Fitting an antibody to a heavy-metal-associated domain

The target is a heavy-metal-associated domain-containing protein from Neglectibacter: MFGKKDRQEIKIGINGMHCEMCSARMQKAFLDAKGVLKAEVSLSDKCADIVYDAGKISAKDLKNIVTETGYEPV

The starting binder is an antibody Fv, numbered sequentially along each of its chains, VH and VL: VH: EVQLVESGGGLVQPGGSLRLSCAASGYTKYLPYFNWVRQAPGKGLEWVGDIHQVLGVTNYNQNFKDRFTISRDKSKNTAYLQMNSLRAEDTAVYYCARLLHNPDIPFMFLYWGQGTLVTVSS VL: DIQMTQSPSSLSASVGDRVTITCRASESLSGENKDFLNWFQQKPGKAPKLLIYSASTLQSGVPSRFSGSGSGTDFTLTISSLQPEDFATYYCHQGKALPMAFGQGTKVEIK

Backbone model:
Amino acid sequence: MFGKKDRQEIKIGINGMHCEMCSARMQKAFLDAKGVLKAEVSLSDKCADIVYDAGKISAKDLKNIVTETGYEPV
Amino acid sequence: EVQLVESGGGLVQPGGSLRLSCAASGYTKYLPYFNWVRQAPGKGLEWVGDIHQVLGVTNYNQNFKDRFTISRDKSKNTAYLQMNSLRAEDTAVYYCARLLHNPDIPFMFLYWGQGTLVTVSS
Amino acid sequence: DIQMTQSPSSLSASVGDRVTITCRASESLSGENKDFLNWFQQKPGKAPKLLIYSASTLQSGVPSRFSGSGSGTDFTLTISSLQPEDFATYYCHQGKALPMAFGQGTKVEIK
């Protein structure tokens, strides 16, 4: 049996995405992070919808990924 | 002043492997991506891929994804391009380039290294 | 992927001539409020140098004889009075979508 995942969902608003490269880079950064199970980044809605394992990554860590990628979490 | 120095180029036989390095120095805090761009002799510029210096997130031109791997060492402020199964058409000058991290002003490829020559020949 | 096409592939001109290079993208390069089109100059044996970003904004230290115009899919680099040091190859570049792409280049030769 595999270990139990602590699934959580979060929507993070993101300022500073102005192009398809912006949203693509943001989505790749989330999907590559350990503990992120699913990520959908919307350029038009200026947000990310993320499913994650809270035992591996926190909401604060997810917001830090936004900052490190070059954008502002809201 | 930001400086980028490529190294590791040279002569290699078809089917061989080579690892290129790009060492960055100067104030690079706001230059989050290392980019590899190549130029075959007498030809134009071709984007190979990039890596985020802190997060390690990579993006590839799909033409290279299976044979080329981009990595970095945060502590050395250095990126690498591992090239495998090399072919004659991979002969090129390989440039390292950094872009400014500013979502309101897209300064793409603001800083470039001098390039390192890779020659694939029997 | 976005295809970038430059015209002409090469040209010859005299010192003092007005030179125009065009770049066409297969898709619009317009984002929310900017066009993600850049122009680079490359002299023989040297790395490329950024001239113009966001279609029309001159990079610091670039002479004012260089200008960029256009939007959407069609862009133009203009050199208002060609100088001997402008002998180079010029590339447009799209920074809107991955994979990033360059035009095939325009070689400017001095007569």

The site spans two target helices and the loops beside them. VH meets Arg25, Lys28, Ala29 and Asp32 on one helix, Glu68 on the other and Gly70 just beyond it, while VL covers the stretch from His18 to Met21 and reaches Lys46. All structures here are computed rather than measured, so read every effect on binding as a prediction.

What happens with VH L55V in CDR-H2 and VH D104A in CDR-H3? Predicted binding is weaker, so the starting design stays. VH Leu55 rests against target Glu68, whereas VH Asp104 has no lasting contact. The shorter valine may fit less well, but the variant cannot be placed reliably on the target, and either mutation could be responsible.

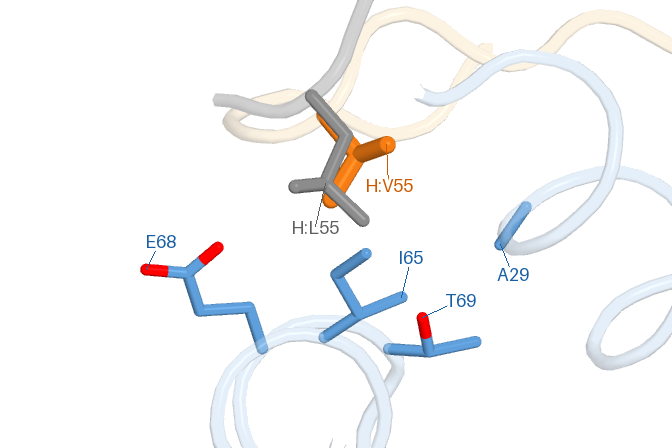
VH L55V beside target Ala29, Ile65, Glu68 and Thr69, with the old side chain gray, the new one orange and target residues blue. In every panel, a dashed line is a polar contact in that particular model; some don't hold up in repeat predictions, and the text doesn't count them.

How do VH V57Y and N59Q, both in CDR-H2, fare? Predicted affinity is about the same, and neither is kept. The tyrosine retains valine's contacts with target Lys28, Ala29 and Asp32 and adds Arg25, while the glutamine settles against Lys28. CDR-H3 gains contacts too, but VH Thr58 loses its backbone hydrogen bond to Lys28, so the changes may cancel.

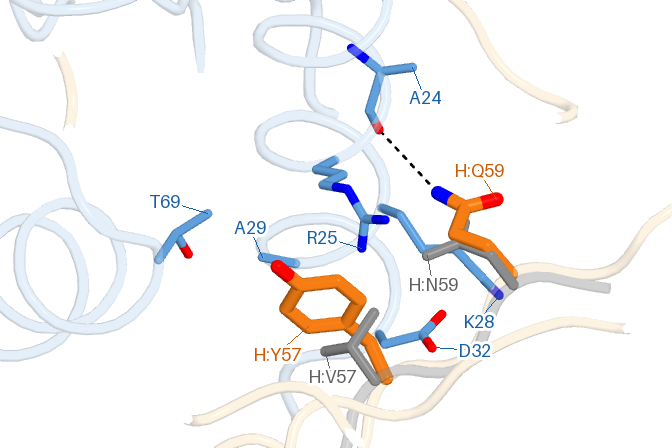
VH V57Y and N59Q with target Arg25, Lys28, Ala29 and Asp32.

What about VH H52N in CDR-H2 with VH I105E in CDR-H3? Predicted affinity rises sharply, making this the best design so far. Asparagine hydrogen-bonds to the backbone of target Glu68 just as histidine does, and VH position 105 has no stable contact before or after. VL Glu32 even loses a hydrogen bond to target His18. The contacts do not explain the gain.

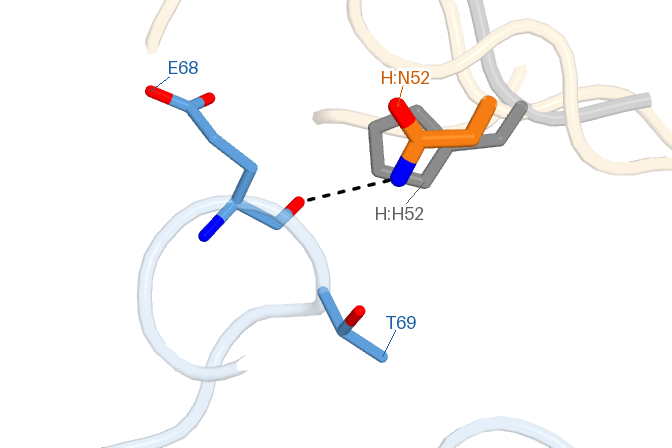
VH H52N next to target Glu68 and Thr69.

What comes of pairing VH D50M in CDR-H2 with VL L98Y in CDR-L3? The pair is predicted to destabilize the complex greatly and is dropped. Methionine cannot replace the salt bridge from VH Asp50 to target Arg25, and tyrosine may be too bulky where VL Leu98 meets target Met21. Both ideas are inferences, since no dependable bound structure emerges.

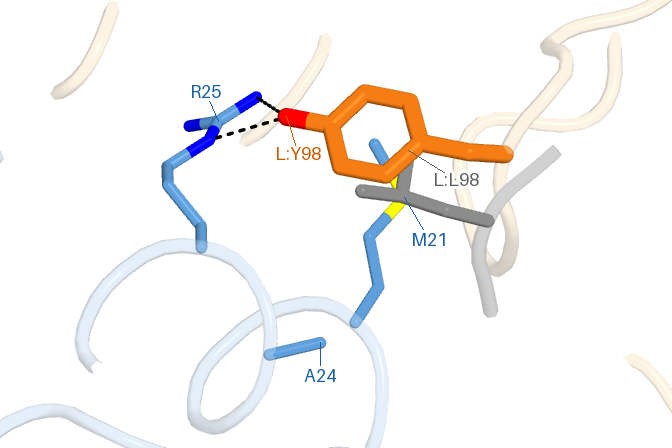
VL L98Y with target Met21, Ala24 and Arg25.

What does VH N52G do on its own? Predicted binding is much weaker, so asparagine stays. Glycine has no side chain to offer the backbone of target Glu68, and it may also loosen CDR-H2. How this variant would sit on the target is uncertain.

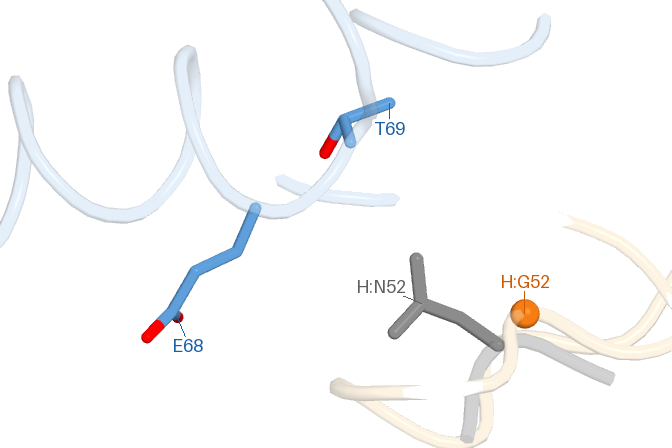
VH N52G near target Glu68 and Thr69.

And VH V57Y, this time alone? Predicted affinity falls steeply, and the mutation is discarded. The compact VH Val57 lies against target Lys28 and Ala29, while the tyrosine variant finds no convincing placement. The earlier, neutral round with this tyrosine also has VH Gln59, His52 and Ile105, so tolerance for the ring may depend on the surrounding sequence.

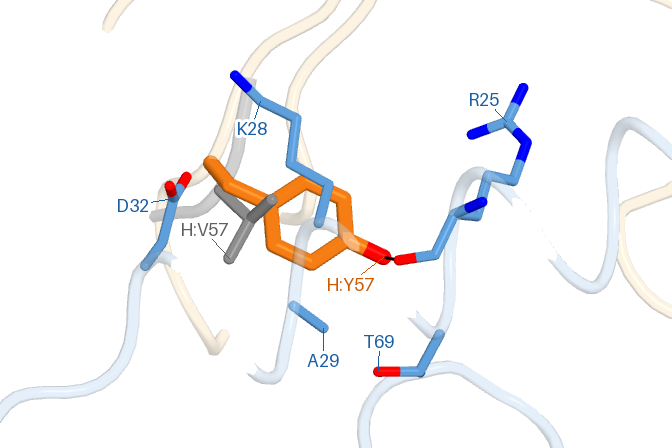
VH V57Y among target Arg25, Lys28, Ala29, Asp32 and Thr69.

How does the design respond to VH Y33F in CDR-H1 and VH P103L in CDR-H3? It is predicted to bind more tightly, and both mutations carry forward. Phenylalanine keeps the ring against target Arg25 without the hydroxyl. Where proline only grazes target Gly16 and His18, leucine also brushes Asn15, Gly70, Tyr71 and Glu72, although VH His101 loses its contact with Tyr71. The wider reach may help, but this round cannot separate the two mutations.

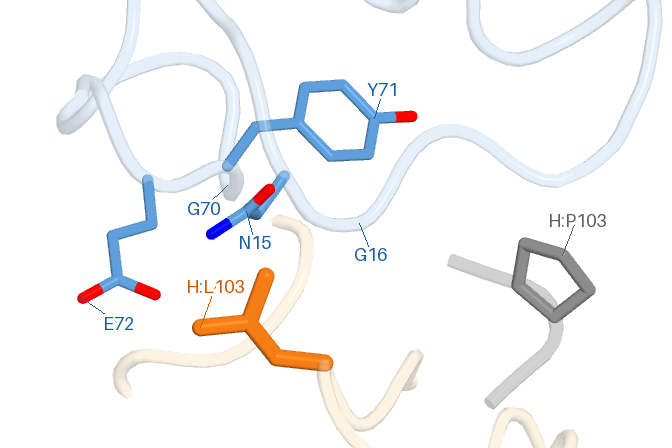
VH P103L, with the old binder laid onto the new pose, near target Asn15, Gly16, Gly70, Tyr71 and Glu72.

What if VH F33Y restores the hydroxyl, alongside VL G31E in CDR-L1? Predicted binding hardly changes, and neither is adopted. Either ring lies against target Arg25. The glutamate reaches target Cys19 and Leu43, where glycine only skims His18, and packing against target Glu20 passes from VL Lys96 to VL Ala97.

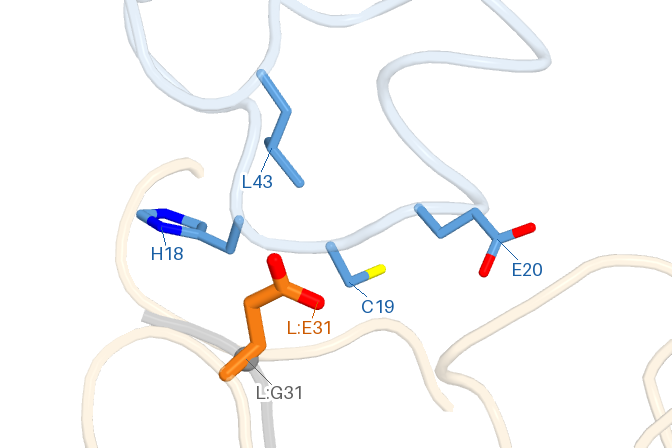
VL G31E with target His18, Cys19, Glu20 and Leu43.

What does an acid do in place of that ring, with VH F33E? Predicted affinity holds level, so phenylalanine remains. Glutamate still lies along target Arg25 and adds a salt bridge to it, while VH Leu103 settles against target Glu72. The charge pair may only repay the cost of losing the ring and drawing a carboxylate out of water.

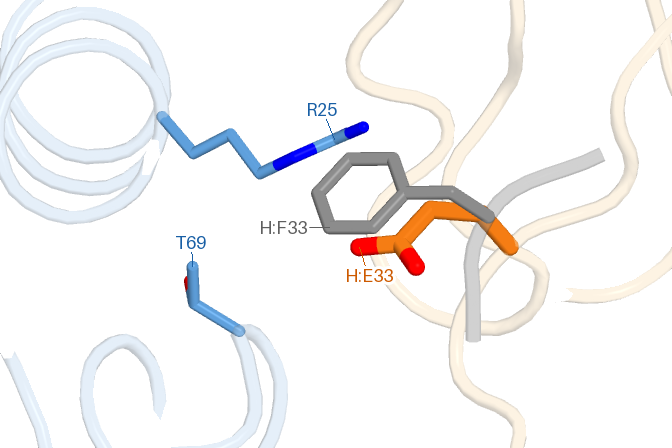
VH F33E beside target Arg25 and Thr69.

How about VH D50S with VH N52D, which moves a negative charge along CDR-H2? The variant is predicted to bind far more weakly and is set aside. Its bound arrangement is unclear, but chemistry suggests two problems. Serine cannot form a salt bridge with target Arg25, and aspartate lacks the amide that lets asparagine donate a hydrogen bond to the backbone of target Glu68.

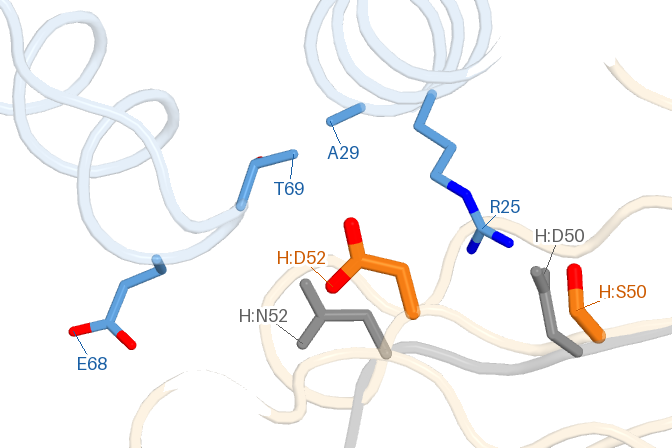
VH N52D and D50S, laid onto the earlier design's pose, with target Arg25, Ala29, Glu68 and Thr69.

What follows from VH L55T? Predicted affinity falls a long way, and leucine is retained. Threonine still touches target Glu68, and VH Leu31 gains a contact with target Gly70, so no lost contact accounts for the result. A shorter, more polar side chain may cover the helix less well.

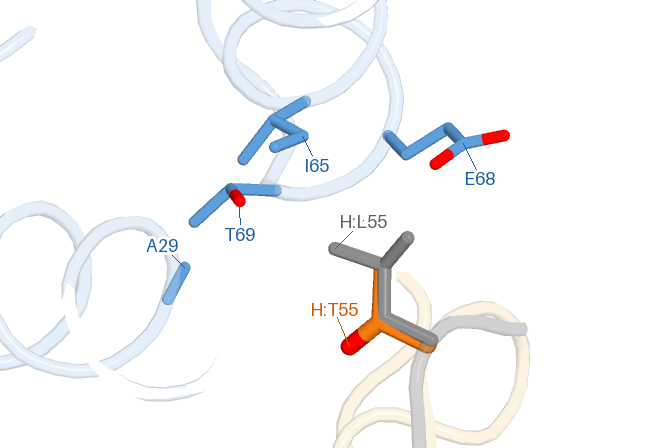
VH L55T with target Ala29, Ile65, Glu68 and Thr69.

What is the effect of VL A97L in CDR-L3? Predicted binding is essentially unchanged, so alanine stays. Leucine leans on target Glu20, which alanine scarcely reaches, and VL Leu98 picks up target Arg25. However, a backbone hydrogen bond between VL Lys96 and Glu20 disappears, perhaps offsetting the extra packing.

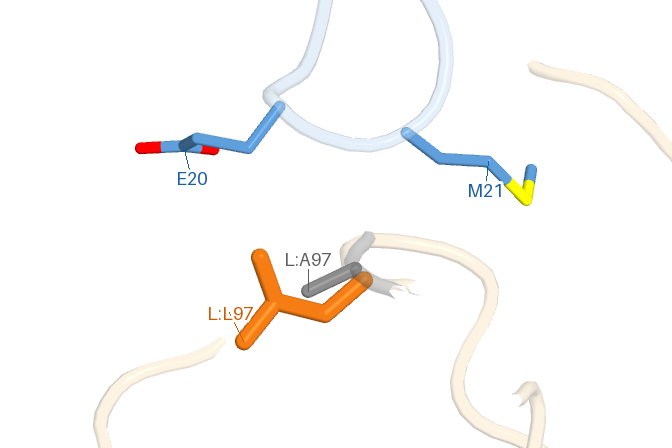
VL A97L next to target Glu20 and Met21.

Where does VH L99E in CDR-H3 lead? It is predicted to stabilize the complex and joins the best design so far. Leucine makes only glancing contact with target Arg25, whereas glutamate forms a salt bridge with it, a likely source of the gain. The fit also changes nearby: VH Leu55 reaches target Ile65, and VH His101 hydrogen-bonds to the backbone of target Gly70 and rests against Tyr71.

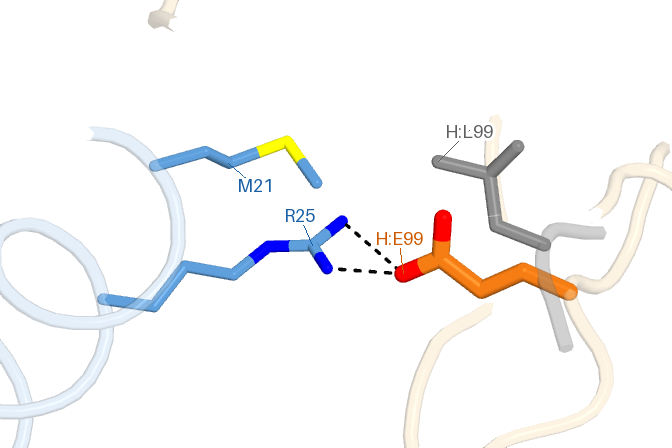
VH L99E with target Met21 and Arg25.

What do VH N52Q and L55N do together? Predicted binding is far weaker, and both are rejected. Glutamine preserves the hydrogen bond to the backbone of target Glu68 and adds contact with Thr69. VH Asn55, however, only skims the surface, losing leucine's packing against target Ile65 and Glu68. That loss fits the threonine result, though the longer glutamine may contribute too.

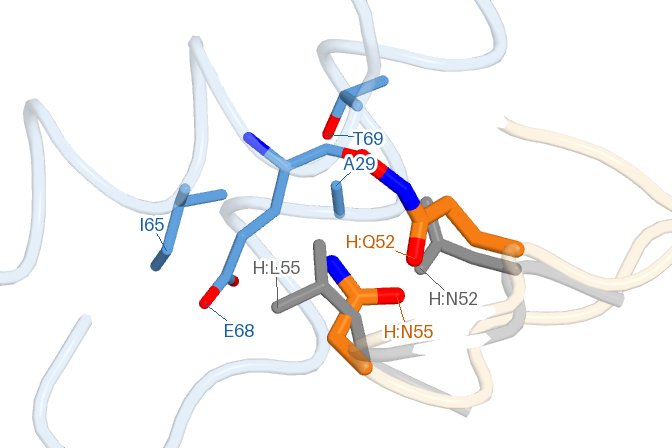
VH L55N and N52Q near target Ala29, Ile65, Glu68 and Thr69.

How do VH P32L in CDR-H1 and VL G31N in CDR-L1 compare with the best design so far? Predicted affinity is much the same, and neither carries forward. Leucine takes over proline's contact with target Thr69, and asparagine adds a hydrogen bond to the backbone of target His18. Meanwhile VH Leu55 loses touch with target Ile65, which may erase any benefit.

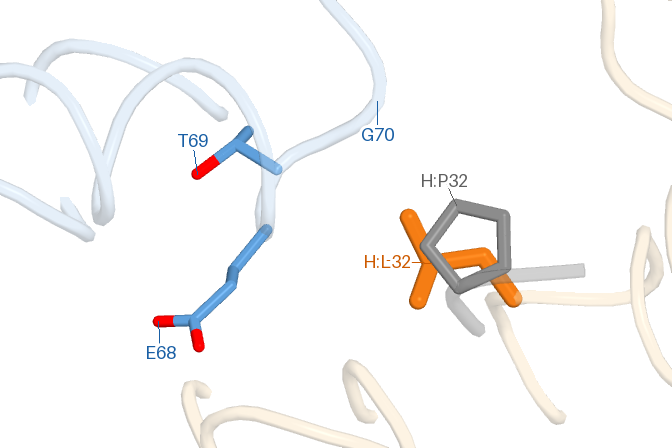
VH P32L beside target Glu68, Thr69 and Gly70.

What about VH L55V by itself? It is predicted to destabilize the complex substantially, so leucine stays. Valine keeps the contact with target Glu68 but falls short of Ile65. Since valine is also hydrophobic, this position seems to need leucine's length and shape as well as its nonpolar character.

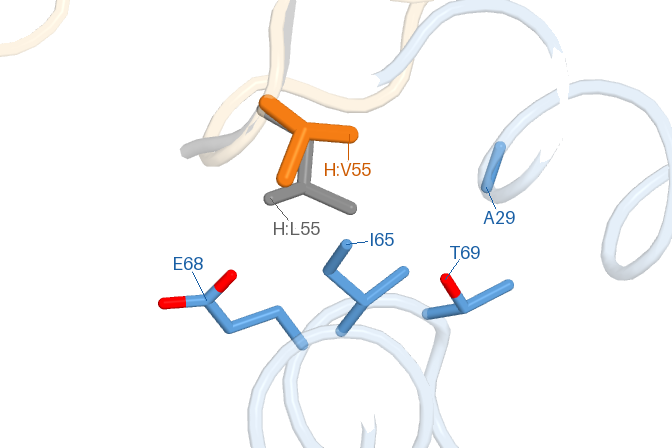
VH L55V with target Ala29, Ile65, Glu68 and Thr69.

What happens when VH E99Y and L103Y put tyrosines into CDR-H3? The variant is predicted to bind much more weakly and is not kept. VH Tyr103 reproduces leucine's packing against target Gly16, Tyr71 and Glu72 and its backbone hydrogen bond to His18. VH Tyr99 trades the salt bridge with target Arg25 for a hydrogen bond, and new VL contacts with His18 and Arg25 do not compensate. The lost charge is a plausible cause, although neither mutation is tested alone.

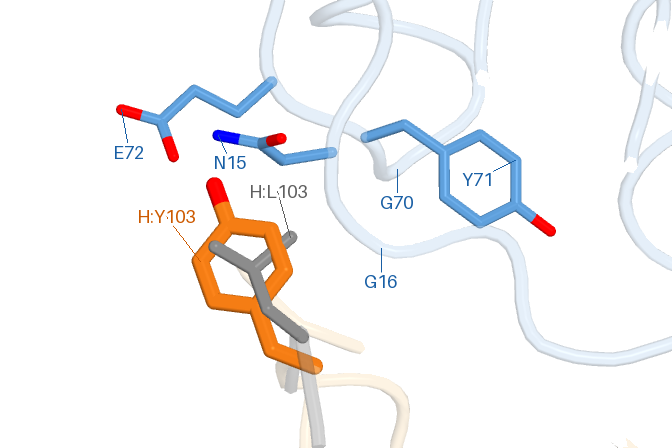
VH L103Y among target Asn15, Gly16, Gly70, Tyr71 and Glu72.

The best design overall carries VH Y33F, H52N, L99E, P103L and I105E with an unchanged VL, and its predicted binding is far stronger than at the start: VH: EVQLVESGGGLVQPGGSLRLSCAASGYTKYLPFFNWVRQAPGKGLEWVGDINQVLGVTNYNQNFKDRFTISRDKSKNTAYLQMNSLRAEDTAVYYCARELHNLDEPFMFLYWGQGTLVTVSS VL: DIQMTQSPSSLSASVGDRVTITCRASESLSGENKDFLNWFQQKPGKAPKLLIYSASTLQSGVPSRFSGSGSGTDFTLTISSLQPEDFATYYCHQGKALPMAFGQGTKVEIK

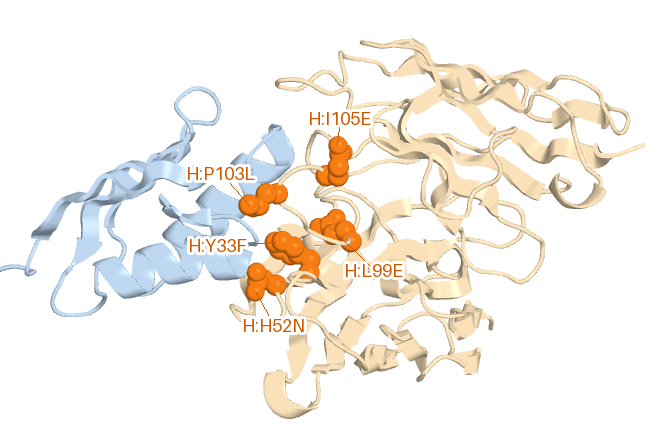
The whole final complex, with the target pale blue, the binder pale orange and side chains that differ from the start as orange spheres.

The predictions favor a binder that meets target Arg25 with negative charge, from VH Asp50 and Glu99. Every variant that removes either acid has much weaker predicted binding, though always alongside another mutation. VH position 33 touches the same arginine but is more forgiving, with phenylalanine and glutamate performing alike.

Around target Ile65 and Glu68, the models prefer a compact hydrogen-bond donor, asparagine, at VH 52 and the hydrophobic reach of leucine at VH 55. A small valine at VH 57 suits the surface by target Lys28 and Ala29. VH Leu103 covers target Gly16, Tyr71 and Glu72, though its individual benefit, like that of VH Glu105, is unresolved. Target Met21 sits among the nonpolar VH Phe107, VL Leu98 and VL Met100, while VL Lys96 supplies backbone hydrogen bonds and VL Glu32 pairs with target Lys46.

The predictions argue against glycine at VH 52, shorter or polar side chains at VH 55, and tyrosine introduced alone at VH 57. They also give little reason to enlarge VL 31 or VL 97, where added contacts come with losses elsewhere and leave predicted affinity about where it is.